Biochemist: A proline sits in a loop of the target, TciA, beside helices bearing acidic and nonpolar side chains. The binder modelled against this site is a 77-residue minibinder.

The target sequence: MFGMKKLFGKQVGNAQAEMKKVVNRDLMQAIVGGGLLVAAADGEIEASEVSKLDELIRSNPNLTHFGSEITETINRFTGQLNANFQVGRLAIKRELADIKNVPADAEEAFVNILAVAQADGQIEPAELVVLKEIGMHFGLRLADYGIEA

The starting binder: GEAQEAEIEALLDRLEALVGSPEDEEGFSKLHNKVYLKAFGYLRSAETDEDRRAFARAILRLYQLFVAFQKKVRAAQ

Computed backbone of the complex, before any changes:
């Protein structure tokens, strides 16, 4: 359990701590939320999909300094989706709105969300719908990333 | 621009070679973090949407290599 995640987190920590952060909390929350929207595209959230989202997020050296906040954010959004799916989706979409006017943040968030969608191979049709909606929100097109939709 | 893109592509090619060596988790992790930080820095400093998009695609390839590496590590256990 301490292998790659521990190495990625610990070896980058000093560089992260020095920064006027390239990545802020709003960006971290948008990545987590967007990834969960993709994971929940068919109306359910599977533990395996959450685990892969968590792994990908923690591999991002710009986010490792958030530590347990990543887990707390995942649990919060998952809880909202489980309590009321449509309300949870709206809450997450509001988080995406917080970063949409900073092009570099929107692009980083979108590429991380795309990575989550591609983690198991082909992107499912329901996931494509979600990605298109997020893309429209950010002003980004799937085709520009080599994804046919 | 083109020089930065070529630099990132060369680093990604090196990282891809390391996917074949799941025993070298430290080597993969160090190069992965270096490539990510460089590509993201170029993305944030890009002056055109075209350049920003190119580095975003490079970061996407980086994540694909990370997933491929993790699969190899799990298969070796």
């Amino acid at each position: 359990m301490f292998g790659m995640k521990k190495l990625f987190g610990k070896q980058v920590g000093n560089a992260q701590a020095e920064m006027k952060k390239v990545v802020n909390r709003d960006l971290m929350q948008a990545i987590v939320g967007g990834g969960l929207l993709v994971a929940a595209a068919d109306g359910e959230i599977e533990a395996s999909e959450v685990s892969k989202l968590d792994e990908l997020i923690r591999s991002n050296p710009n986010l490792t300094h958030f530590g347990s906040e990543i887990t707390e954010t995942i649990n919060r959004f998952t809880g909202q989706l489980n309590a009321n799916f449509q309300v949870g989706r709206l809450a997450i979409k509001r988080e995406l709105a917080d970063i949409k006017n900073v092009p570099a943040d929107a692009e980083e968030a979108f590429v991380n969300i795309l990575a989550v969608a591609q983690a198991d191979g082909q992107i499912e049709p329901a996931e494509l719908v979600v990605l298109k909606e997020i893309g429209m929100h950010f002003g980004l097109r799937l085709a520009d990333y080599g994804i046919e939709a | 621009g083109e020089a930065q893109e070529a630099e990132i592509e060369a680093l990604l090619d090196r990282l891809e070679a390391l996917v074949g060596s799941p025993e070298d988790e430290e080597g993969f992790s160090k190069l992965h973090n270096k490539v990510y930080l460089k590509a993201f820095g170029y993305l944030r400093s890009a002056e055109t949407d075209e350049d920003r998009r190119a580095f975003a695609r490079a970061i996407l390839r980086l994540y694909q290599l990370f997933v491929a590496f993790q699969k190899k590590v799990r298969a070796a256990q």

Structural biologist: However believable, the structures and binding effects here are all computed, not measured. Each step edits the incumbent, the best design so far, and is compared with it.

Biochemist: What comes of Glu26Arg with Arg44Asn, both in binder helix 2?

Structural biologist: The pair ranks lower. Arg44 forms a salt bridge with target Asp105 and rests against Ala104, whereas asparagine only grazes Ala104. Position 26 has no steady target contact either way, but its charge reverses, so neither edit can be singled out.

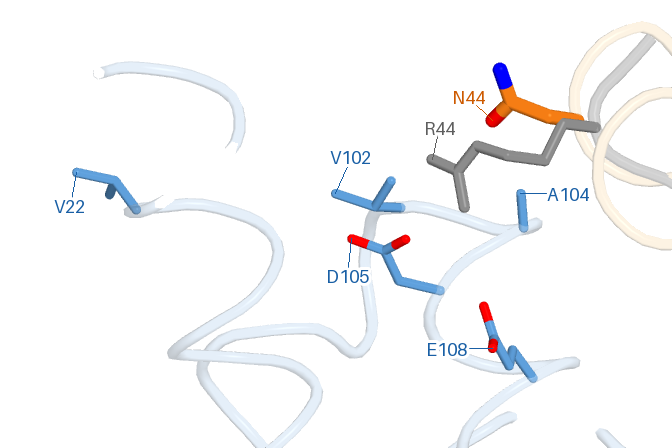
Arg44Asn near target Ala104 and Asp105, with the old side chain gray, the new one orange and target residues blue. Throughout, dashed lines are the polar contacts of just the one model drawn; a bond that most other predictions lack is treated as absent in the text.

Biochemist: And Arg44Ile with Leu60Phe, in helix 3?

Structural biologist: A large predicted loss. Isoleucine keeps target Ala104 but gives up the salt bridge. Leu60 lies against target Val111, Leu114 and Ala115; phenylalanine also reaches Gln118, Tyr145 and Ile147, and the binder shifts. The ring may be too bulky for this patch.

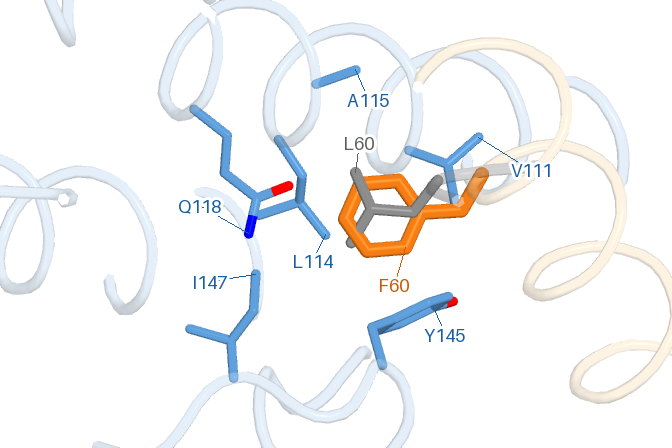
Leu60Phe among target Val111, Leu114, Ala115 and Tyr145.

Biochemist: What about Val67Phe, further along helix 3?

Structural biologist: It ranks higher and becomes the incumbent. Valine scarcely reaches target Leu56 and Ala119, while phenylalanine settles against both and Lys52, probably filling space that valine leaves open.

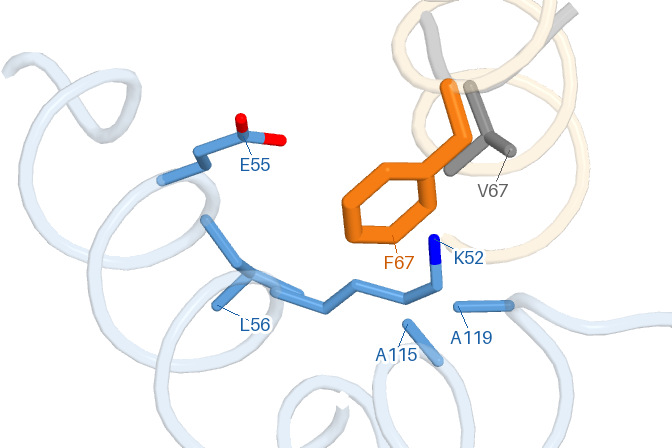
Val67Phe beside target Lys52, Leu56 and Ala119.

Biochemist: How does Arg53Tyr with Leu60Phe fare?

Structural biologist: It ranks worse. In helix 3, tyrosine keeps Arg53's contact with target Tyr145 but loses its salt bridges to Glu107 and Asp144. Phe60 again occupies the nonpolar patch. Lost charge pairing, crowding or both could be responsible.

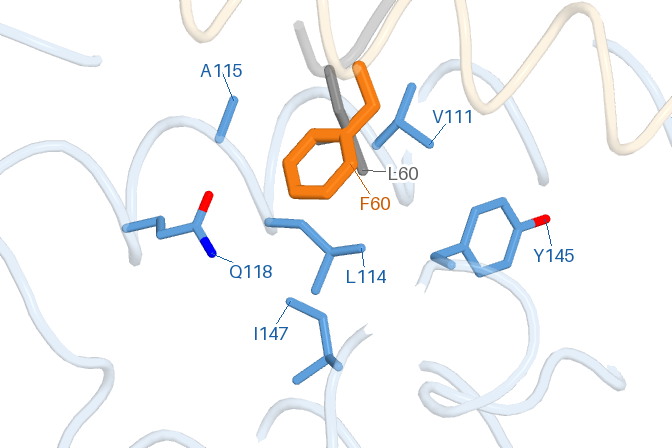
Leu60Phe with target Val111, Leu114, Ala115 and Ile147.

Biochemist: Tyr36Thr together with Arg57Lys?

Structural biologist: The ranking hardly moves. In helix 2, threonine still touches target Pro61 but loses tyrosine's hydrogen bonds to Asn60, Glu108 and Asn112. In helix 3, lysine stays against target Tyr145 without arginine's bond to the Asp144 backbone. Those bonds appear dispensable, and the incumbent stays.

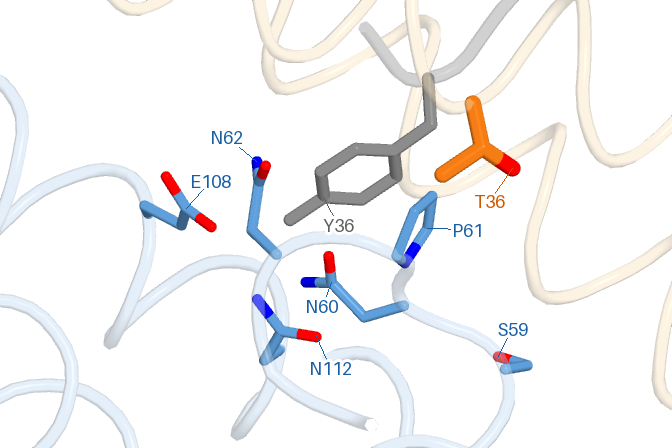
Tyr36Thr near target Asn60, Pro61, Glu108 and Asn112.

Biochemist: What does Phe67Pro do?

Structural biologist: It ranks far lower. Contacts with target Lys52, Leu56 and Ala119 vanish, the binder shifts, and its His32 leaves target Ser59. Besides removing the aromatic ring, proline lacks a backbone amide hydrogen and probably distorts the helix.

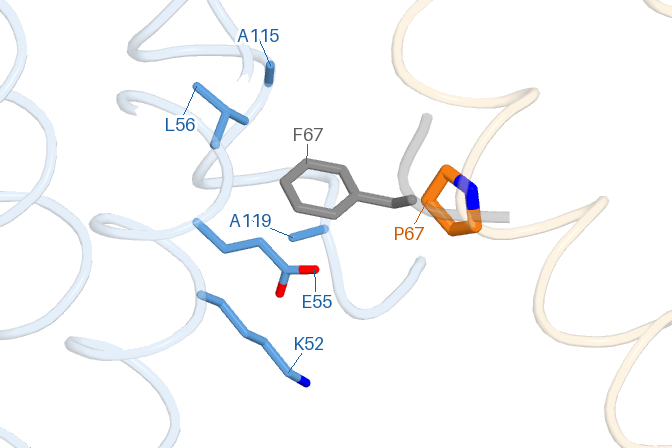
Phe67Pro opposite target Lys52, Leu56 and Ala119.

Biochemist: And Arg44Asp alone?

Structural biologist: Essentially a tie, and it is not kept. Aspartate only brushes target Ala104 and cannot pair with Asp105. That salt bridge thus seems to matter little, making it a doubtful explanation for the first two steps.

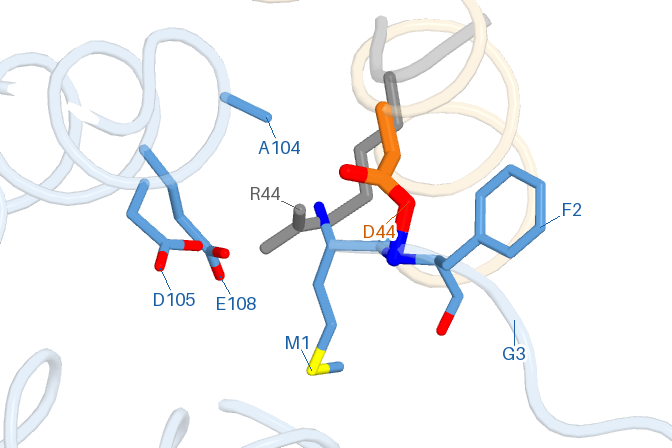
Arg44Asp near target Ala104, Asp105 and Glu108.

Biochemist: How about Phe40Ser with Ala76Leu?

Structural biologist: A large predicted gain, and both edits are carried forward. In helix 2, Phe40 presses against target Glu108, whereas serine hydrogen-bonds to it; a small hydroxyl plausibly suits a carboxylate better than a nonpolar ring does. Position 76 makes no steady target contact before or after, but this step cannot separate the two contributions.

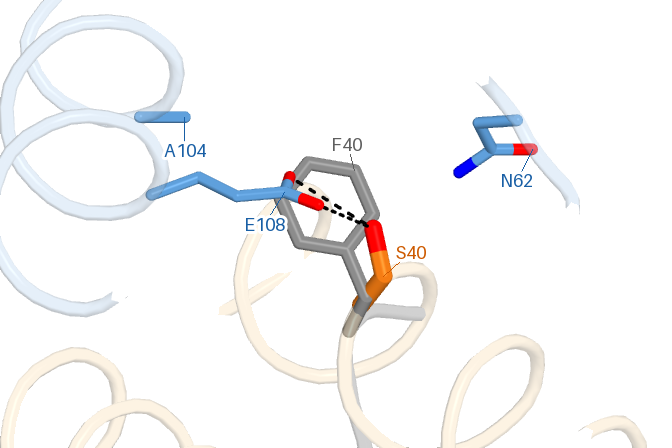
Phe40Ser beside target Asn62, Ala104 and Glu108.

Biochemist: What happens with Arg57Gly?

Structural biologist: It ranks about level, so the incumbent stands. Glycine loses touch with target Asp144 and Tyr145, again suggesting that Arg57 adds little. Binder Ser40 also switches its hydrogen bond from target Glu108 to Asn62, so its exact partner may be unimportant.

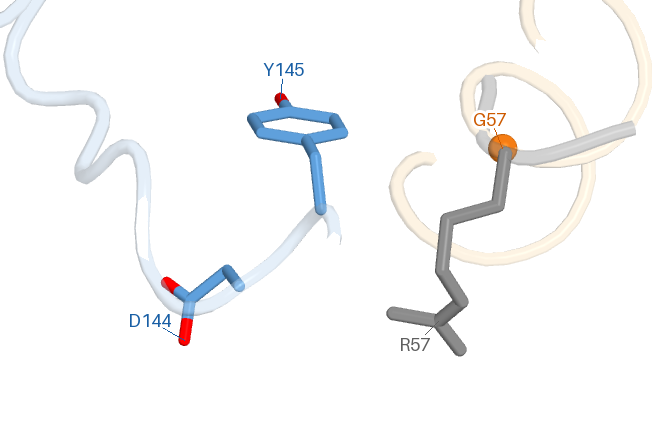
Arg57Gly near target Asp144 and Tyr145.

Biochemist: And Ala56Leu, in helix 3?

Structural biologist: That is a predicted loss. Leucine keeps alanine's contacts with target Glu107 and Val111 and adds Tyr145, but binder Leu43, Arg52 and Arg53 lose their packing against target Ala104, Pro103 and Glu107, respectively. The larger side chain may wedge the surfaces apart.

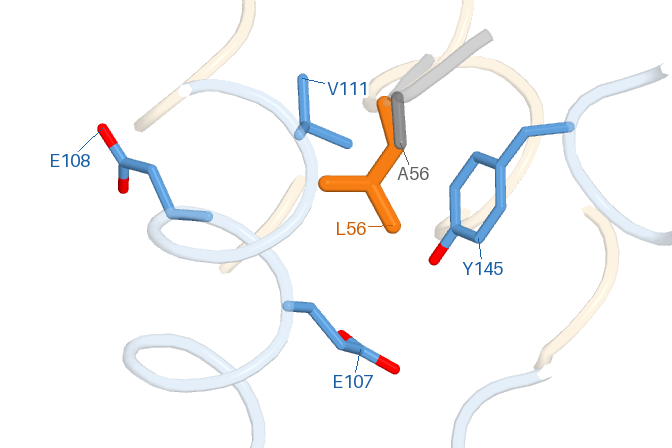
Ala56Leu among target Glu107, Val111 and Tyr145.

Biochemist: Tyr36Val plus Gln70Asn?

Structural biologist: No appreciable change, and neither is kept. Valine, like threonine, retains only the contact with target Pro61. In helix 3, the shorter amide of Asn70 still hydrogen-bonds to target Glu55.

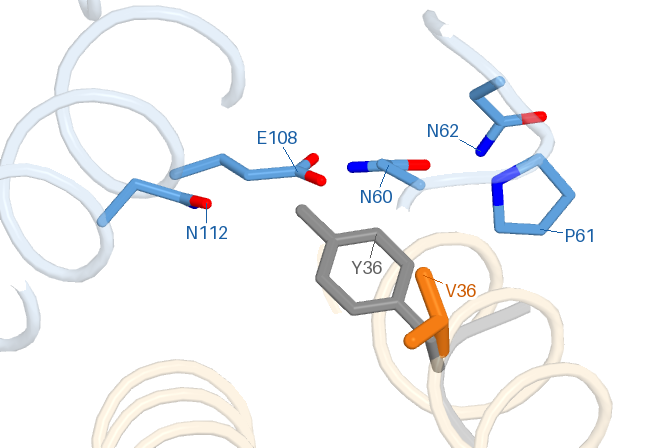
Tyr36Val beside target Asn60, Pro61 and Glu108.

Biochemist: What of Arg57Tyr with Ile59Leu?

Structural biologist: They rank alongside the incumbent without replacing it. Tyrosine keeps target Tyr145 but drops the backbone bond to Asp144, while binder position 59 trades target Val111 for Glu108. This stretch seems to tolerate modest repacking.

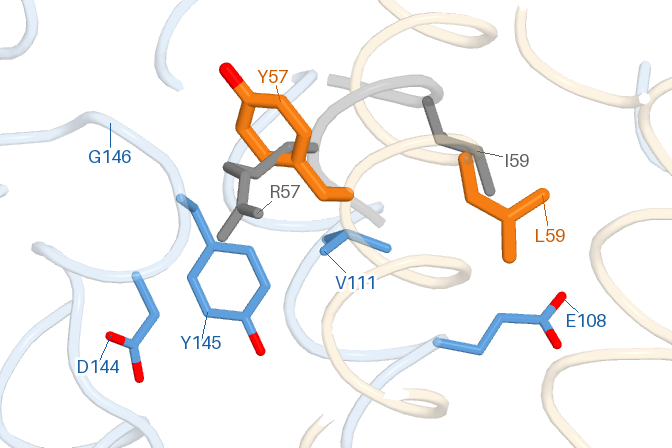
Arg57Tyr and Ile59Leu with target Glu108, Val111, Asp144 and Tyr145.

Biochemist: And Arg52Tyr with Arg53Trp?

Structural biologist: This design ranks far worse. Both arginines form salt bridges with target Glu107; afterwards, Tyr52 merely leans on it, Trp53 touches only target Tyr145, and the binder shifts. This acidic region probably favors positive charge, although the added bulk could also hurt.

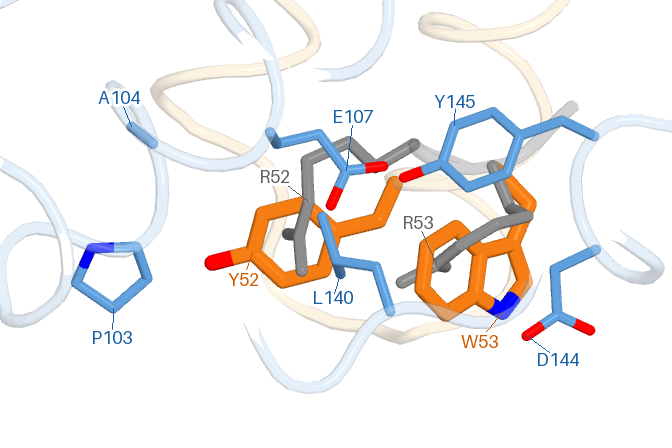
Arg52Tyr and Arg53Trp near target Pro103, Glu107, Asp144 and Tyr145.

Biochemist: How does Phe66His compare?

Structural biologist: About even, so phenylalanine stays. Histidine exchanges packing against target Glu55 and Ser59 for a hydrogen bond to Glu55, perhaps a fair trade on this polar surface.

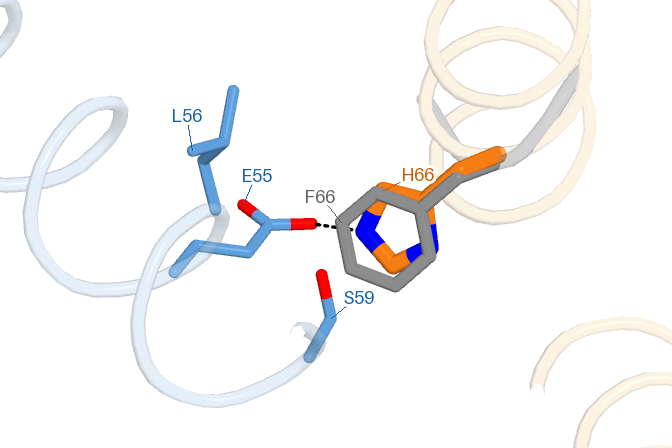
Phe66His beside target Glu55, Leu56 and Ser59.

Biochemist: Leu37Ile with Ala56Glu?

Structural biologist: Together they rank lower. The binder docks differently: its position 37 moves from target Pro61 to Gly67 and Ser68, and its Glu56 pairs with target Arg58, close to the like-charged Glu55. In the old arrangement glutamate would face target Glu107, so repulsion may contribute to the move.

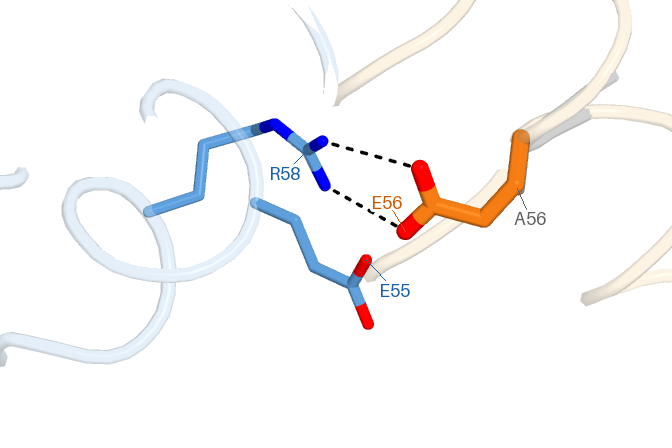
Ala56Glu near target Glu55 and Arg58, with the old binder laid onto the new pose.

Biochemist: What about Ser21Lys with Tyr36Phe?

Structural biologist: The result is a predicted loss. Phenylalanine still lies against target Asn60 and Pro61 but lacks the hydroxyl for hydrogen bonding. Yet threonine and valine lose the same bonds without evident cost, and position 21, in a binder loop, has no steady target contact in either form. The contacts leave this outcome unexplained.

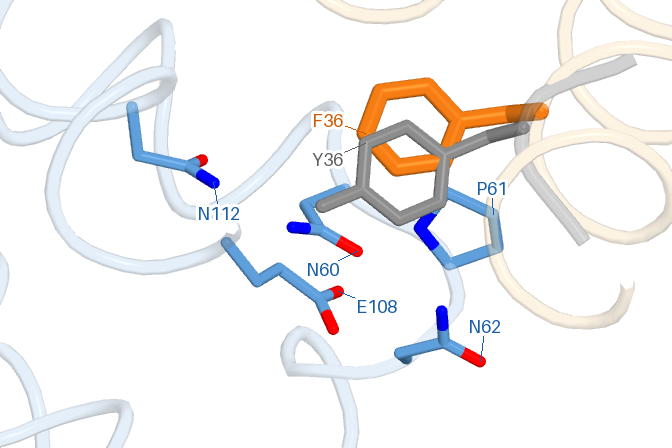
Tyr36Phe near target Asn60, Pro61, Glu108 and Asn112.

Biochemist: Which design is best overall?

Structural biologist: The one carrying Phe40Ser, Val67Phe and Ala76Leu. It ranks far higher than the start, and its interface is predicted with confidence.

Its sequence: GEAQEAEIEALLDRLEALVGSPEDEEGFSKLHNKVYLKASGYLRSAETDEDRRAFARAILRLYQLFFAFQKKVRALQ

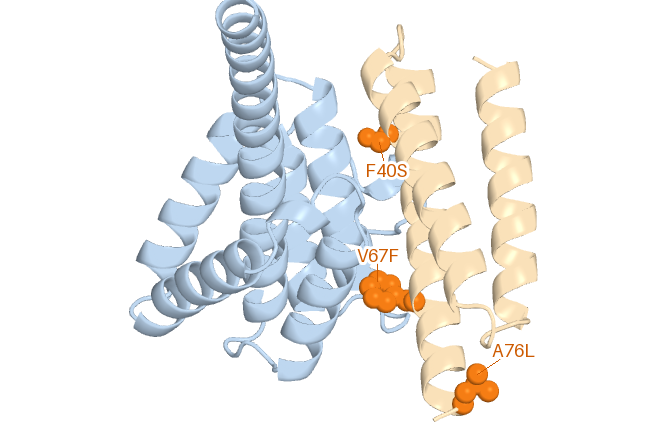
The final complex, with the target pale blue, the binder pale orange and the side chains changed by Phe40Ser, Val67Phe and Ala76Leu as orange spheres.

Biochemist: So what does this target want from a binder?

Structural biologist: The predictions favor an interface carried mainly by helix 3, with side chains sized to fit: phenylalanine at 67 against target Leu56 and Ala119, and a small alanine at 56 against Glu107 and Val111. On evidence from paired edits, they also favor leucine at 60, arginines at 52 and 53 facing target Glu107, and a small polar residue at 40 near target Glu108. Binder Tyr63, Gln64 and Arg74 add modelled contacts that no step tests directly.

Binder positions 44, 57 and 66 appear more forgiving, and 36 accepts threonine or valine against target Pro61. The predictions argue against proline at 67 and bulk at 56, and, less certainly, against negative charge at 56 or aromatic rings at 40, 52, 53 and 60.